# Nanobody substitutions at an interface with nucleoside 2-deoxyribosyltransferase

Target, nucleoside 2-deoxyribosyltransferase: MEYAYAEGVHWRKDIESWLKTHLGHETFNPNDESDKFFKNHYPNVNFREIKNHNIKLYKEIAEKLVEIDTNEIAKNSDYVICYWDDGAAKGAGTKGEITMAKYFNKPVYLVTSHSFSSIPGWVIGCATHIFNNFDELKNFLLNTYKK

Starting nanobody, numbered sequentially along its chain: QVQLVESGGGPVEAGGSLRLSCAASGRTSSTYYMAWFRQAPGKEREFLSVLYPGPGKASIADSVKGRFTMSRDPAKITVYLQMNGLKPEDTAVYYCAAGILISYGDGKTEFFAADWGQGTQVTVSS

In silico complex, binder last:
């Protein structure tokens, strides 16, 4: 059984459904897992607001979230799917996750509609295979993983 | 920083067969694809095949399709190029490479090598 790590927001639900339907692959969705984490451990905490008022608690929670995410990549993922868009370029989370994937020898399948010349060198260095769109990724996954 | 060592080249009669091996060592990684290229005298390097992860599927260049196959030993990071029906035109230095793929929206896929082996000579006599 192949386990995909998928990062992002809207595209994630579409690819998760597709992976399960066509390949039987399970996915780790960090947004769903962070929601579970807060519901179970910090149900009355507004994480965004405490950044301004309680840096100690904010750091404690952020460390636990980072640990959950890195453990899933290192221990439980067979590959990582990353959508590289303007949001990914502005944030630190996506860059950190693909760096961890590279370090732990997990293939990184990078999807982007951006020109390849606009992708930072570090991101290219983490990528195993770069796809211009999700249809190319899906075709590759079928040819590679479907029996 | 993948060290690649090719072997299995040599002289062979036209119509014959050879199996080339490429042993990968050092910092080996499932984050690279393995590929075969060749370079005939006075010509540019020619892509022959790339091996995908998973159940050992490979893409083979049209020029050698039906004659060459690529495979992997799952117990080791060793890839093979089986060459059948060899012709004098197949005379070349054969190279193993490790690298990444870019798949464009128009269906084209390119291989970009990060590391190359030193090559093994194949000479096909008529």
């Amino acid at each position: 059984m192949e386990y995909a790590y998928a990062e992002g927001v809207h595209w994630r639900k579409d690819i998760e459904s597709w992976l399960k339907t066509h390949l039987g692959h399970e996915t780790f969705n960090p947004n769903d897992e962070s929601d579970k984490f807060f519901k179970n451990h910090y149900p009355n905490v507004n994480f965004r607001e405490i950044k301004n008022h309680n840096i100690k608690l904010y750091k404690e929670i952020a460390e636990k979230l980072v640990e959950i995410d890195t453990n899933e990549i290192a221990k439980n993922s067979d590959y990582v799917i990353c959508y590289w868009d303007d949001g990914a370029a502005k944030g630190a989370g996506t860059k950190g996750e693909i760096t961890m994937a590279k370090y732990f020898n997990k293939p990184v399948y990078l999807v982007t509609s951006h020109s390849f010349s606009s992708i930072p060198g570090w991101v290219i260095g983490c990528a195993t295979h770069i796809f211009n769109n999700f249809d190319e990724l899906k075709n590759f996954l079928l040819n590679t993983y479907k029996k | 920083q993948v060290q690649l060592v090719e072997s299995g080249g040599g002289p062979v009669e036209a119509g014959g067969s050879l199996r080339l091996s490429c042993a990968a060592s050092g910092r080996t990684s499932s984050t690279y694809y393995m590929a075969w290229f060749r370079q005939a005298p006075g010509k540019e390097r020619e892509f022959l095949s790339v091996l995908y992860p998973g159940p050992g599927k490979a893409s083979i260049a049209d020029s050698v399709k039906g004659r060459f196959t690529m495979s992997r030993d799952p117990a080791k990071i060793t890839v093979y190029l089986q060459m059948n029906g060899l012709k004098p035109e197949d005379t070349a230095v054969y190279y193993c490479a490790a690298g990444i793929l870019i798949s464009y929206g128009d269906g084209k896929t390119e291989f970009f090598a990060a590391d190359w082996g030193q090559g093994t000579q194949v000479t096909v006599s008529s």

All structures and binding effects described here are computed, not measured.

## CDR1 and the CDR3 strand

The first design has lysine in place of Tyr32, which grazes target Lys102, and valine in place of Ile102, which rests against target Phe116 and Ile130. The modelled interaction gets weaker, so the starting nanobody remains the reference, the best design so far. Valine keeps both partners, but binder Tyr33 loses target Phe140 and binder Lys57 loses target Asn143. The two substitutions' effects cannot be separated.

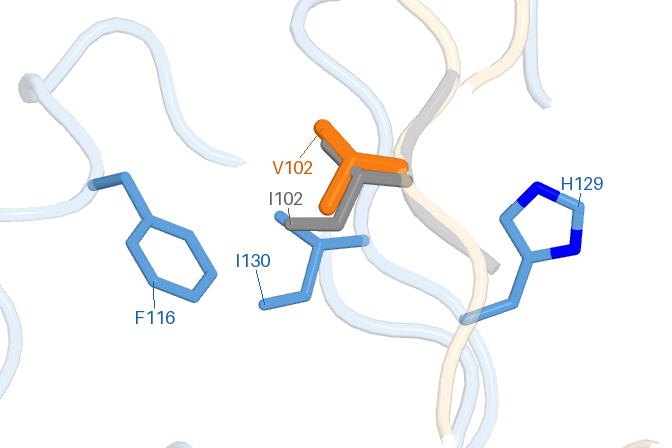
Valine in place of Ile102 beside target Phe116, His129 and Ile130, with the old side chain gray, the new one orange and target residues blue. Only one of the repeated predictions is pictured each time, with dashes for its possible hydrogen bonds; the description keeps to bonds found in a majority of the models.

Next come proline in place of Thr31 and asparagine in place of Leu101. Thr31 hydrogen-bonds to target Lys102 and Thr128, while Leu101 lies against target His129 and pairs its backbone with target Thr128 and Ile130. This design is less likely to bind, by the model. Asn101 preserves the leucine's contacts. Pro31 touches target Asn105, Lys106 and Pro107 but forms neither of the threonine's bonds, a plausible cost.

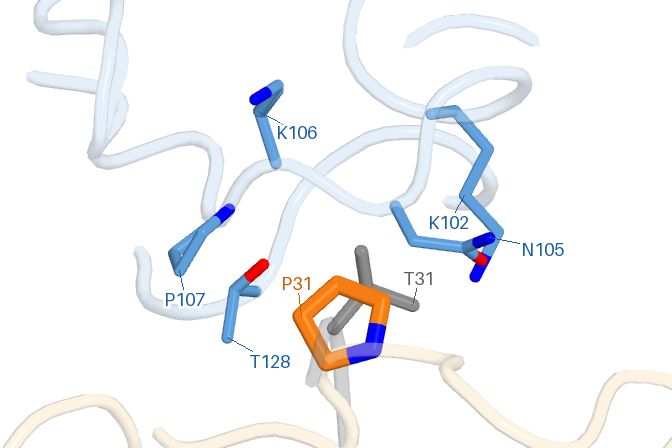
Proline in place of Thr31, with target Lys102, Asn105, Lys106, Pro107 and Thr128.

Glutamine in place of Ile100 alters a CDR3 residue that leans on target Thr128. The substitution is predicted to be very harmful. The nanobody can no longer be placed reliably, so its new contacts are unknown, but a flexible polar amide may be a poor substitute for a compact hydrophobic group here.

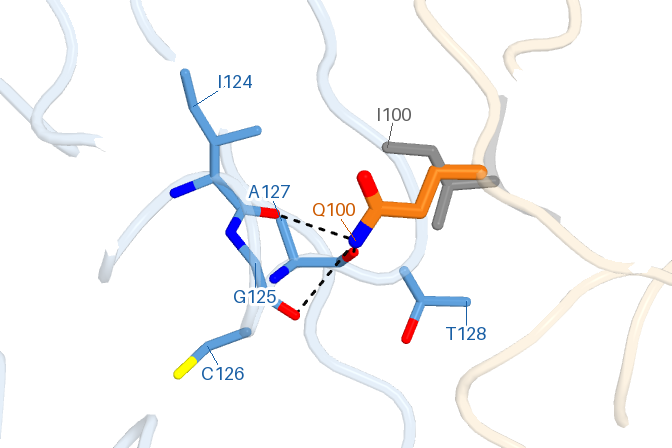
Glutamine in place of Ile100, with target residues Ile124 through Thr128.

Further along CDR3, a design carries arginine in place of Tyr104 and threonine in place of Gly105. Tyr104 brushes target Asn132 and Glu136, and the Gly105 backbone bonds to that same asparagine. The modelled interaction weakens. Arg104 now supplies a backbone bond to target Asn132, but binder Ser103 loses its backbone-to-backbone pairing with that residue and its contact with target Phe131, suggesting a distorted strand end.

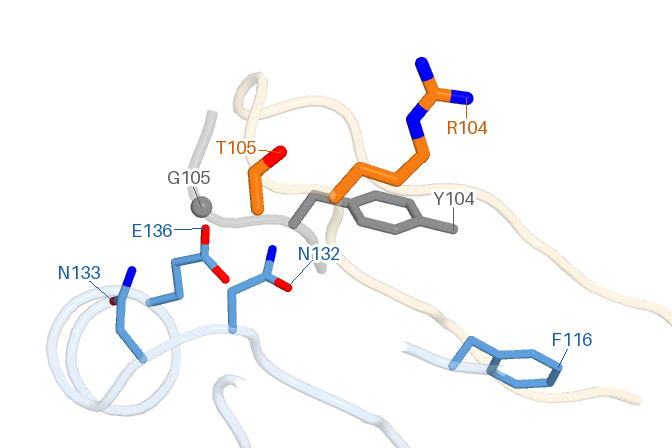
Arginine in place of Tyr104 and threonine in place of Gly105, with target Phe116, Asn132, Asn133 and Glu136.

Tryptophan in place of Tyr32 enlarges a ring that has only marginal contact with target Lys102. By the model, the nanobody is much less likely to bind. No dependable arrangement emerges. The tyrosine's sparse contacts do not explain this, although the larger ring might disturb CDR1 itself.

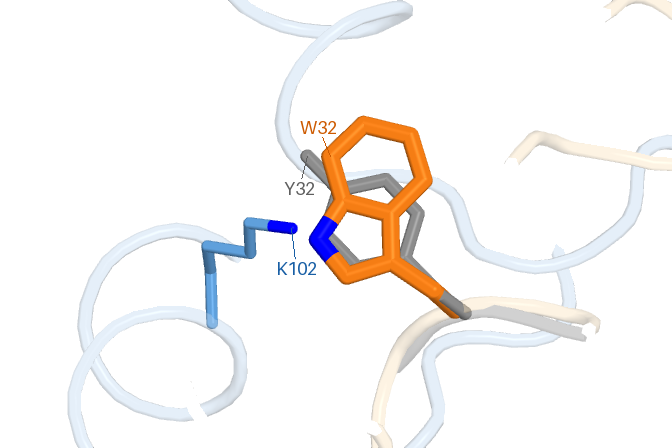
Tryptophan in place of Tyr32, with target Lys102.

Another design combines leucine in place of Ser30 with tyrosine in place of Thr31. Ser30 skims target Asn105 and Pro107, whereas Thr31 engages target Lys102, Asn105 and Thr128. The pair is predicted to be strongly harmful. The complex becomes uncertain, perhaps because the added bulk does not fit where two small polar residues sat.

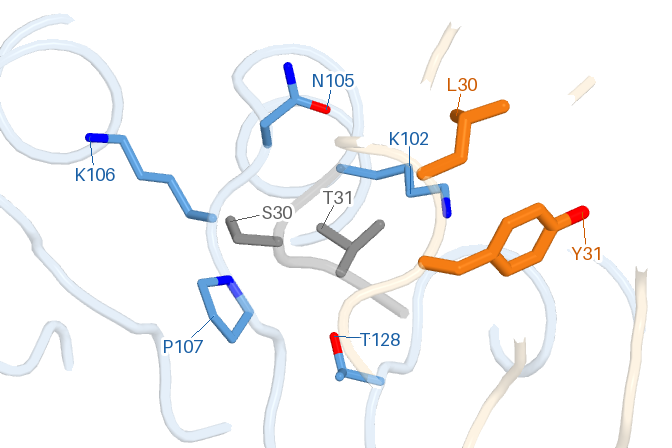
Tyrosine in place of Thr31 and leucine in place of Ser30, laid onto the earlier design's pose, with target Lys102, Asn105, Pro107 and Thr128.

Serine in place of Thr31, the partner of target Lys102, comes with lysine in place of Tyr104, at the fringe of target Asn132 and Glu136. Binding is less likely, by the model. Ser31 keeps target Asn105 and Thr128 but releases Lys102, which bonds to binder Tyr32 instead. Lys104 stays peripheral, and binder Gly105 loses its bond to target Asn132. Either loss could contribute.

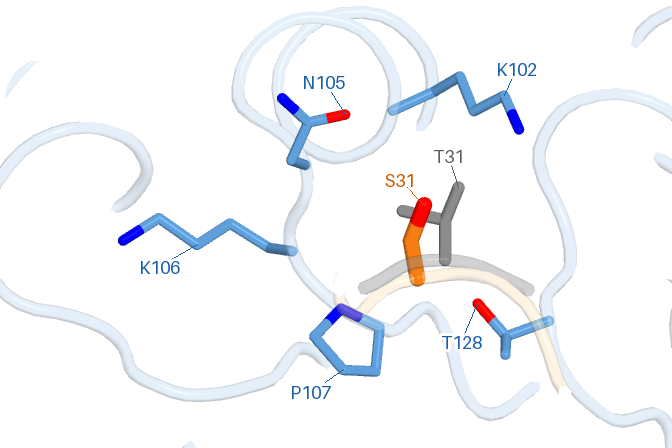
Serine in place of Thr31, with target Lys102, Asn105 and Thr128.

Leucine in place of Tyr33 replaces a ring that sits against target Thr128, His129 and Phe140 and hydrogen-bonds to the histidine. The modelled interaction gets much weaker, and the starting nanobody is still the reference. No reliable geometry is found, probably because leucine offers neither the flat surface nor the hydroxyl that suits this partly polar patch.

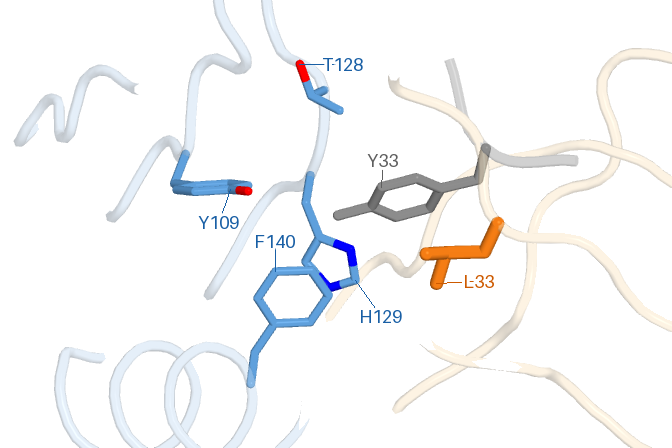
Leucine in place of Tyr33, with target Tyr109, Thr128, His129 and Phe140.

## The CDR2 edge and the patch around target Phe116

The next design has aspartate in place of Pro53, which rests on target Thr144, and serine in place of Gly105, whose backbone bonds to target Asn132. The modelled interaction gets stronger, and both substitutions enter the reference. Ser105 retains the backbone bond, while Asp53 only grazes target Asn143 and Thr144. Binder Thr31 loses its hydrogen bonds and binder Tyr52 leaves target Phe140, so the contacts do not account for the gain.

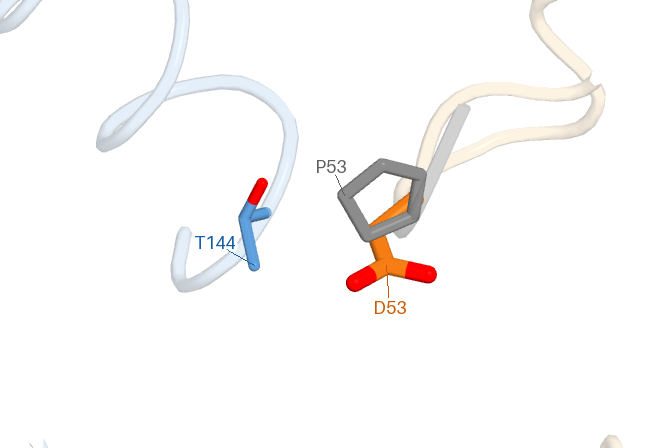
Aspartate in place of Pro53 near target Thr144, with the old binder laid onto the new pose.

Tyrosine in place of Ile102 changes the side chain lying against target Phe116 and Ile130. It is predicted to be helpful and is carried forward. Tyr102 keeps both partners, extends to target Ser115 and Asn132, and hydrogen-bonds to Asn132 and the backbone of target His114. Binder Phe112 also meets target Phe116. Tyrosine seems to suit this site by covering the hydrophobic patch while reaching its polar rim.

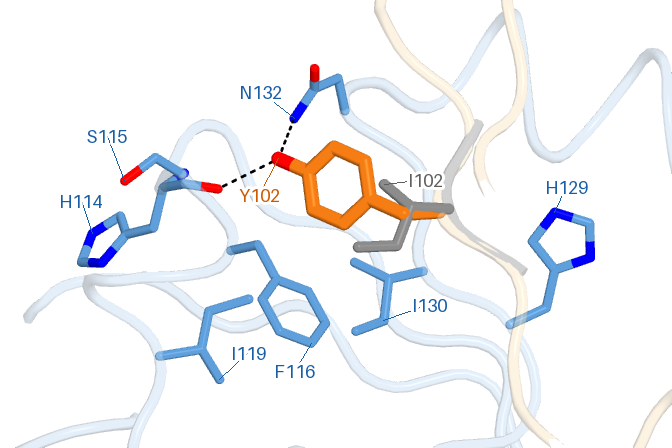
Tyrosine in place of Ile102, with target His114, Ser115, Phe116, Ile130 and Asn132.

Arginine in place of Tyr32 is then paired with proline in place of Asp53. In the current reference, Tyr32 lightly touches target Thr128 and Asp53 lies against target Phe140. This design is far less likely to bind, by the model. Arg32 sits near the like charge of target Lys102, and Pro53 lacks the Phe140 contact. Repulsion in this pose, a changed CDR2 or both may be responsible.

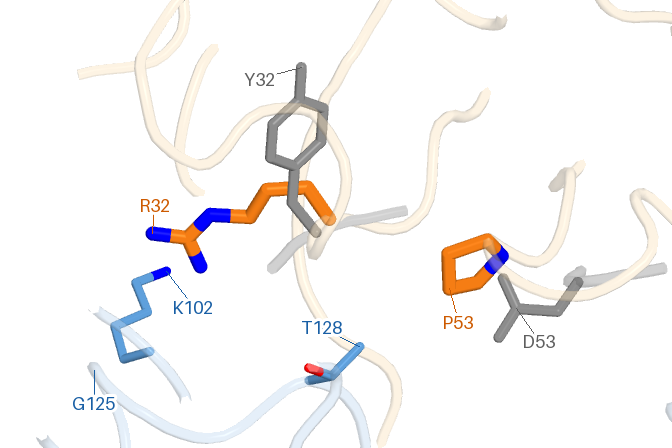
Proline in place of Asp53 and arginine in place of Tyr32 near target Lys102, Gly125 and Thr128, with the old binder laid onto the new pose.

A further design puts phenylalanine in place of Ile100, which contacts target Thr128, and leucine in place of Tyr104, which hardly reaches target Asn132 and Glu136. The modelled interaction becomes far weaker. Leu104 remains marginal, while Phe100 settles on target Phe116 and Ile130. Binder Tyr102 loses its bond to target His114 and binder Phe112 loses target Phe116, suggesting that the new ring crowds its neighbours.

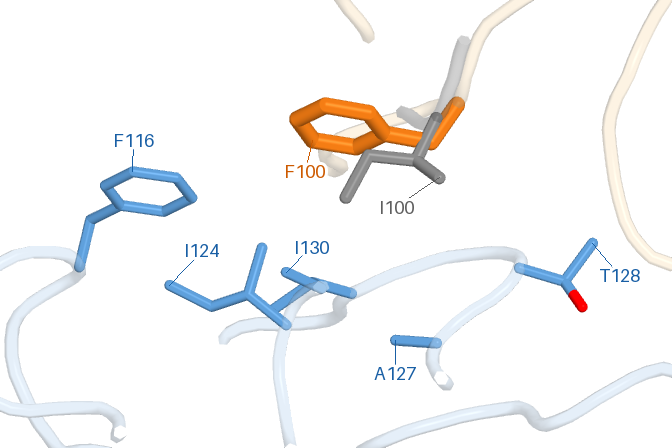
Phenylalanine in place of Ile100, with target Phe116, Ile124, Thr128 and Ile130.

## The outer CDR3 loop and the CDR1 rim

Glycine in place of Asp106 removes a side chain with no persistent target partner. The substitution is predicted to be harmless but brings no clear gain, and is not kept. Gly106 brushes target Glu136, binder Ser105 bonds to target Asn133, and the backbone of binder Gly107 bonds to Glu136. Greater loop flexibility may offset these peripheral bonds.

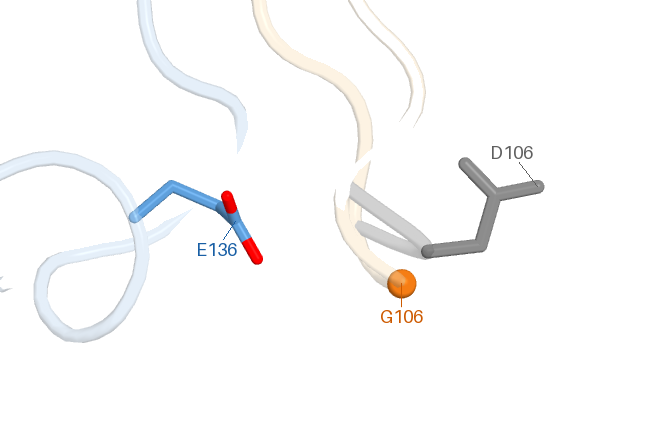
Glycine in place of Asp106, with target Glu136.

Arginine in place of Tyr32 appears again, now with arginine in place of Lys108. Tyr32 just reaches target Thr128, and Lys108 has no lasting contact. The design is more likely to bind, by the model, and becomes the reference. Arg32 bonds to the backbone of target Asn105 and lies along target Pro107 and Thr128, while Arg108 finds no steady partner. Binder Ser29 gains bonds to target Lys102 and Asn105, and binder Arg27 no longer sits near that lysine's charge. The rearranged CDR1 is a plausible cause, though neither substitution is tested alone. Given the earlier pairing with Pro53, the value of Arg32 probably depends on context.

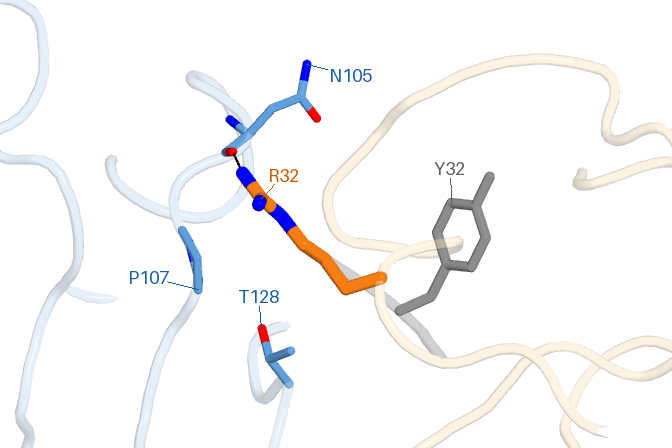
Arginine in place of Tyr32, with target Asn105, Pro107 and Thr128.

## Around target His129 and Ile130

Serine in place of Leu101 shortens a residue that covers target His129 and pairs its backbone with target Ile130. The predicted effect is very harmful, and the binding mode is unresolved. Since the similarly polar asparagine preserved these contacts earlier, lost side-chain size seems a likelier cause than polarity alone.

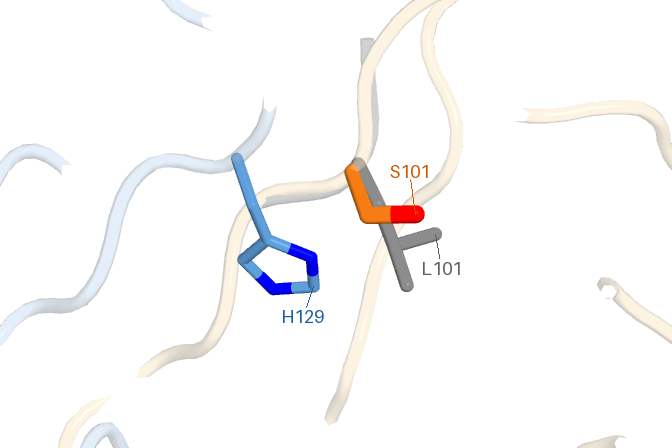
Serine in place of Leu101, with target His129.

Valine in place of Ile100 accompanies leucine in place of Phe112. Ile100 now rests against target Ile124 and Ile130, and Phe112 against target Phe116. The modelled interaction gets weaker. Val100 touches target Thr128 and Ile130 and Leu112 keeps its partner, but binder Tyr102 loses target His114 and Ser115. The smaller side chains may support the tyrosine less well.

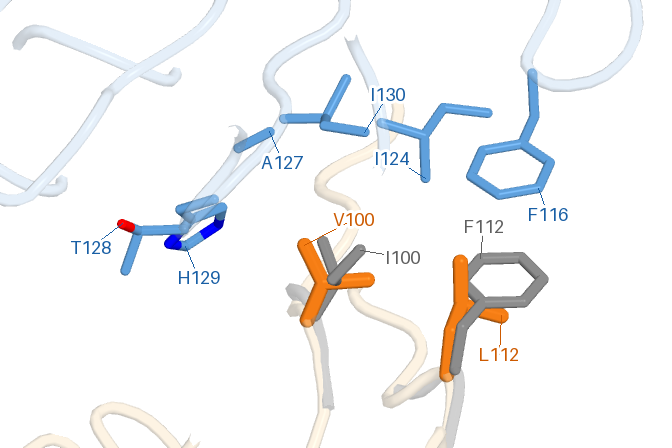
Valine in place of Ile100 and leucine in place of Phe112, with target Phe116, Ile124, Thr128 and Ile130.

Alanine in place of Tyr33 is combined with isoleucine in place of Tyr102. Tyr33 contacts target Thr128 and His129, and Tyr102 spans target His114, Ser115, Phe116, Ile130 and Asn132. By the model, binding is much less likely, and the reference stands. No trustworthy complex is obtained. Both losses probably contribute, since earlier single substitutions favor tyrosine at each position.

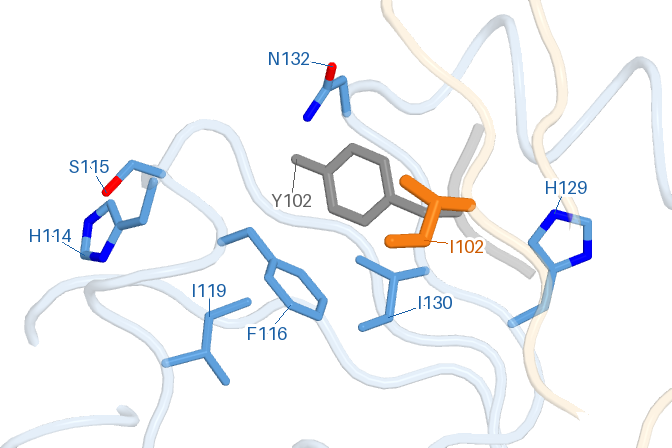
Isoleucine in place of Tyr102, with target His114, Ser115, Phe116, Ile130 and Asn132.

## The whole interface

The best design carries arginine in place of Tyr32, aspartate in place of Pro53, tyrosine in place of Ile102, serine in place of Gly105 and arginine in place of Lys108. Its modelled interaction is much stronger than that of the starting nanobody, and its interface is predicted with confidence.

Its sequence is: QVQLVESGGGPVEAGGSLRLSCAASGRTSSTRYMAWFRQAPGKEREFLSVLYDGPGKASIADSVKGRFTMSRDPAKITVYLQMNGLKPEDTAVYYCAAGILYSYSDGRTEFFAADWGQGTQVTVSS

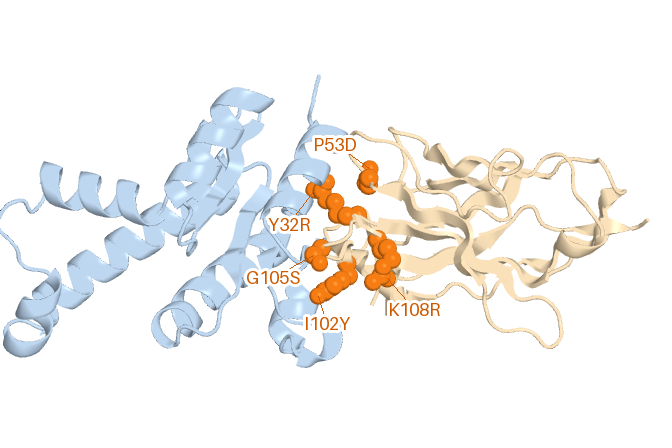
The whole final complex, with the target pale blue, the binder pale orange and the side chains that differ from the start as orange spheres.

The predictions favor a CDR3 strand in which Leu101 and Ser103 pair their backbones with target Ile130 and Asn132. Binder position 101 appears to need enough bulk to cover target His129. At position 102, tyrosine gives the only gain traced to a single substitution, combining hydrophobic contact with hydrogen bonds. Beside it, binder Ile100 and Phe112 suit the nonpolar surface of target Phe116, Ile124 and Ile130.

Outside CDR3, the predictions favor Tyr33 against target Thr128 and His129, and small polar CDR1 residues facing target Lys102 and Asn105. Arg32 is favored in a design that also has Asp53 and Arg108, where it reaches the target backbone. Binder Tyr52 and Pro55 cover target Thr144, though no alternatives are tested there.

The predictions argue most directly against glutamine at binder position 100, serine at 101, leucine at 33 and tryptophan at 32. Paired substitutions also caution against bulk at 30 and 31, resizing Ile100, and leaving a positive charge beside target Lys102. Extra hydrogen bonds at the rim bring no assured gain, so the predictions favor preserving the paired strand and the two tyrosines, Tyr33 and Tyr102, first.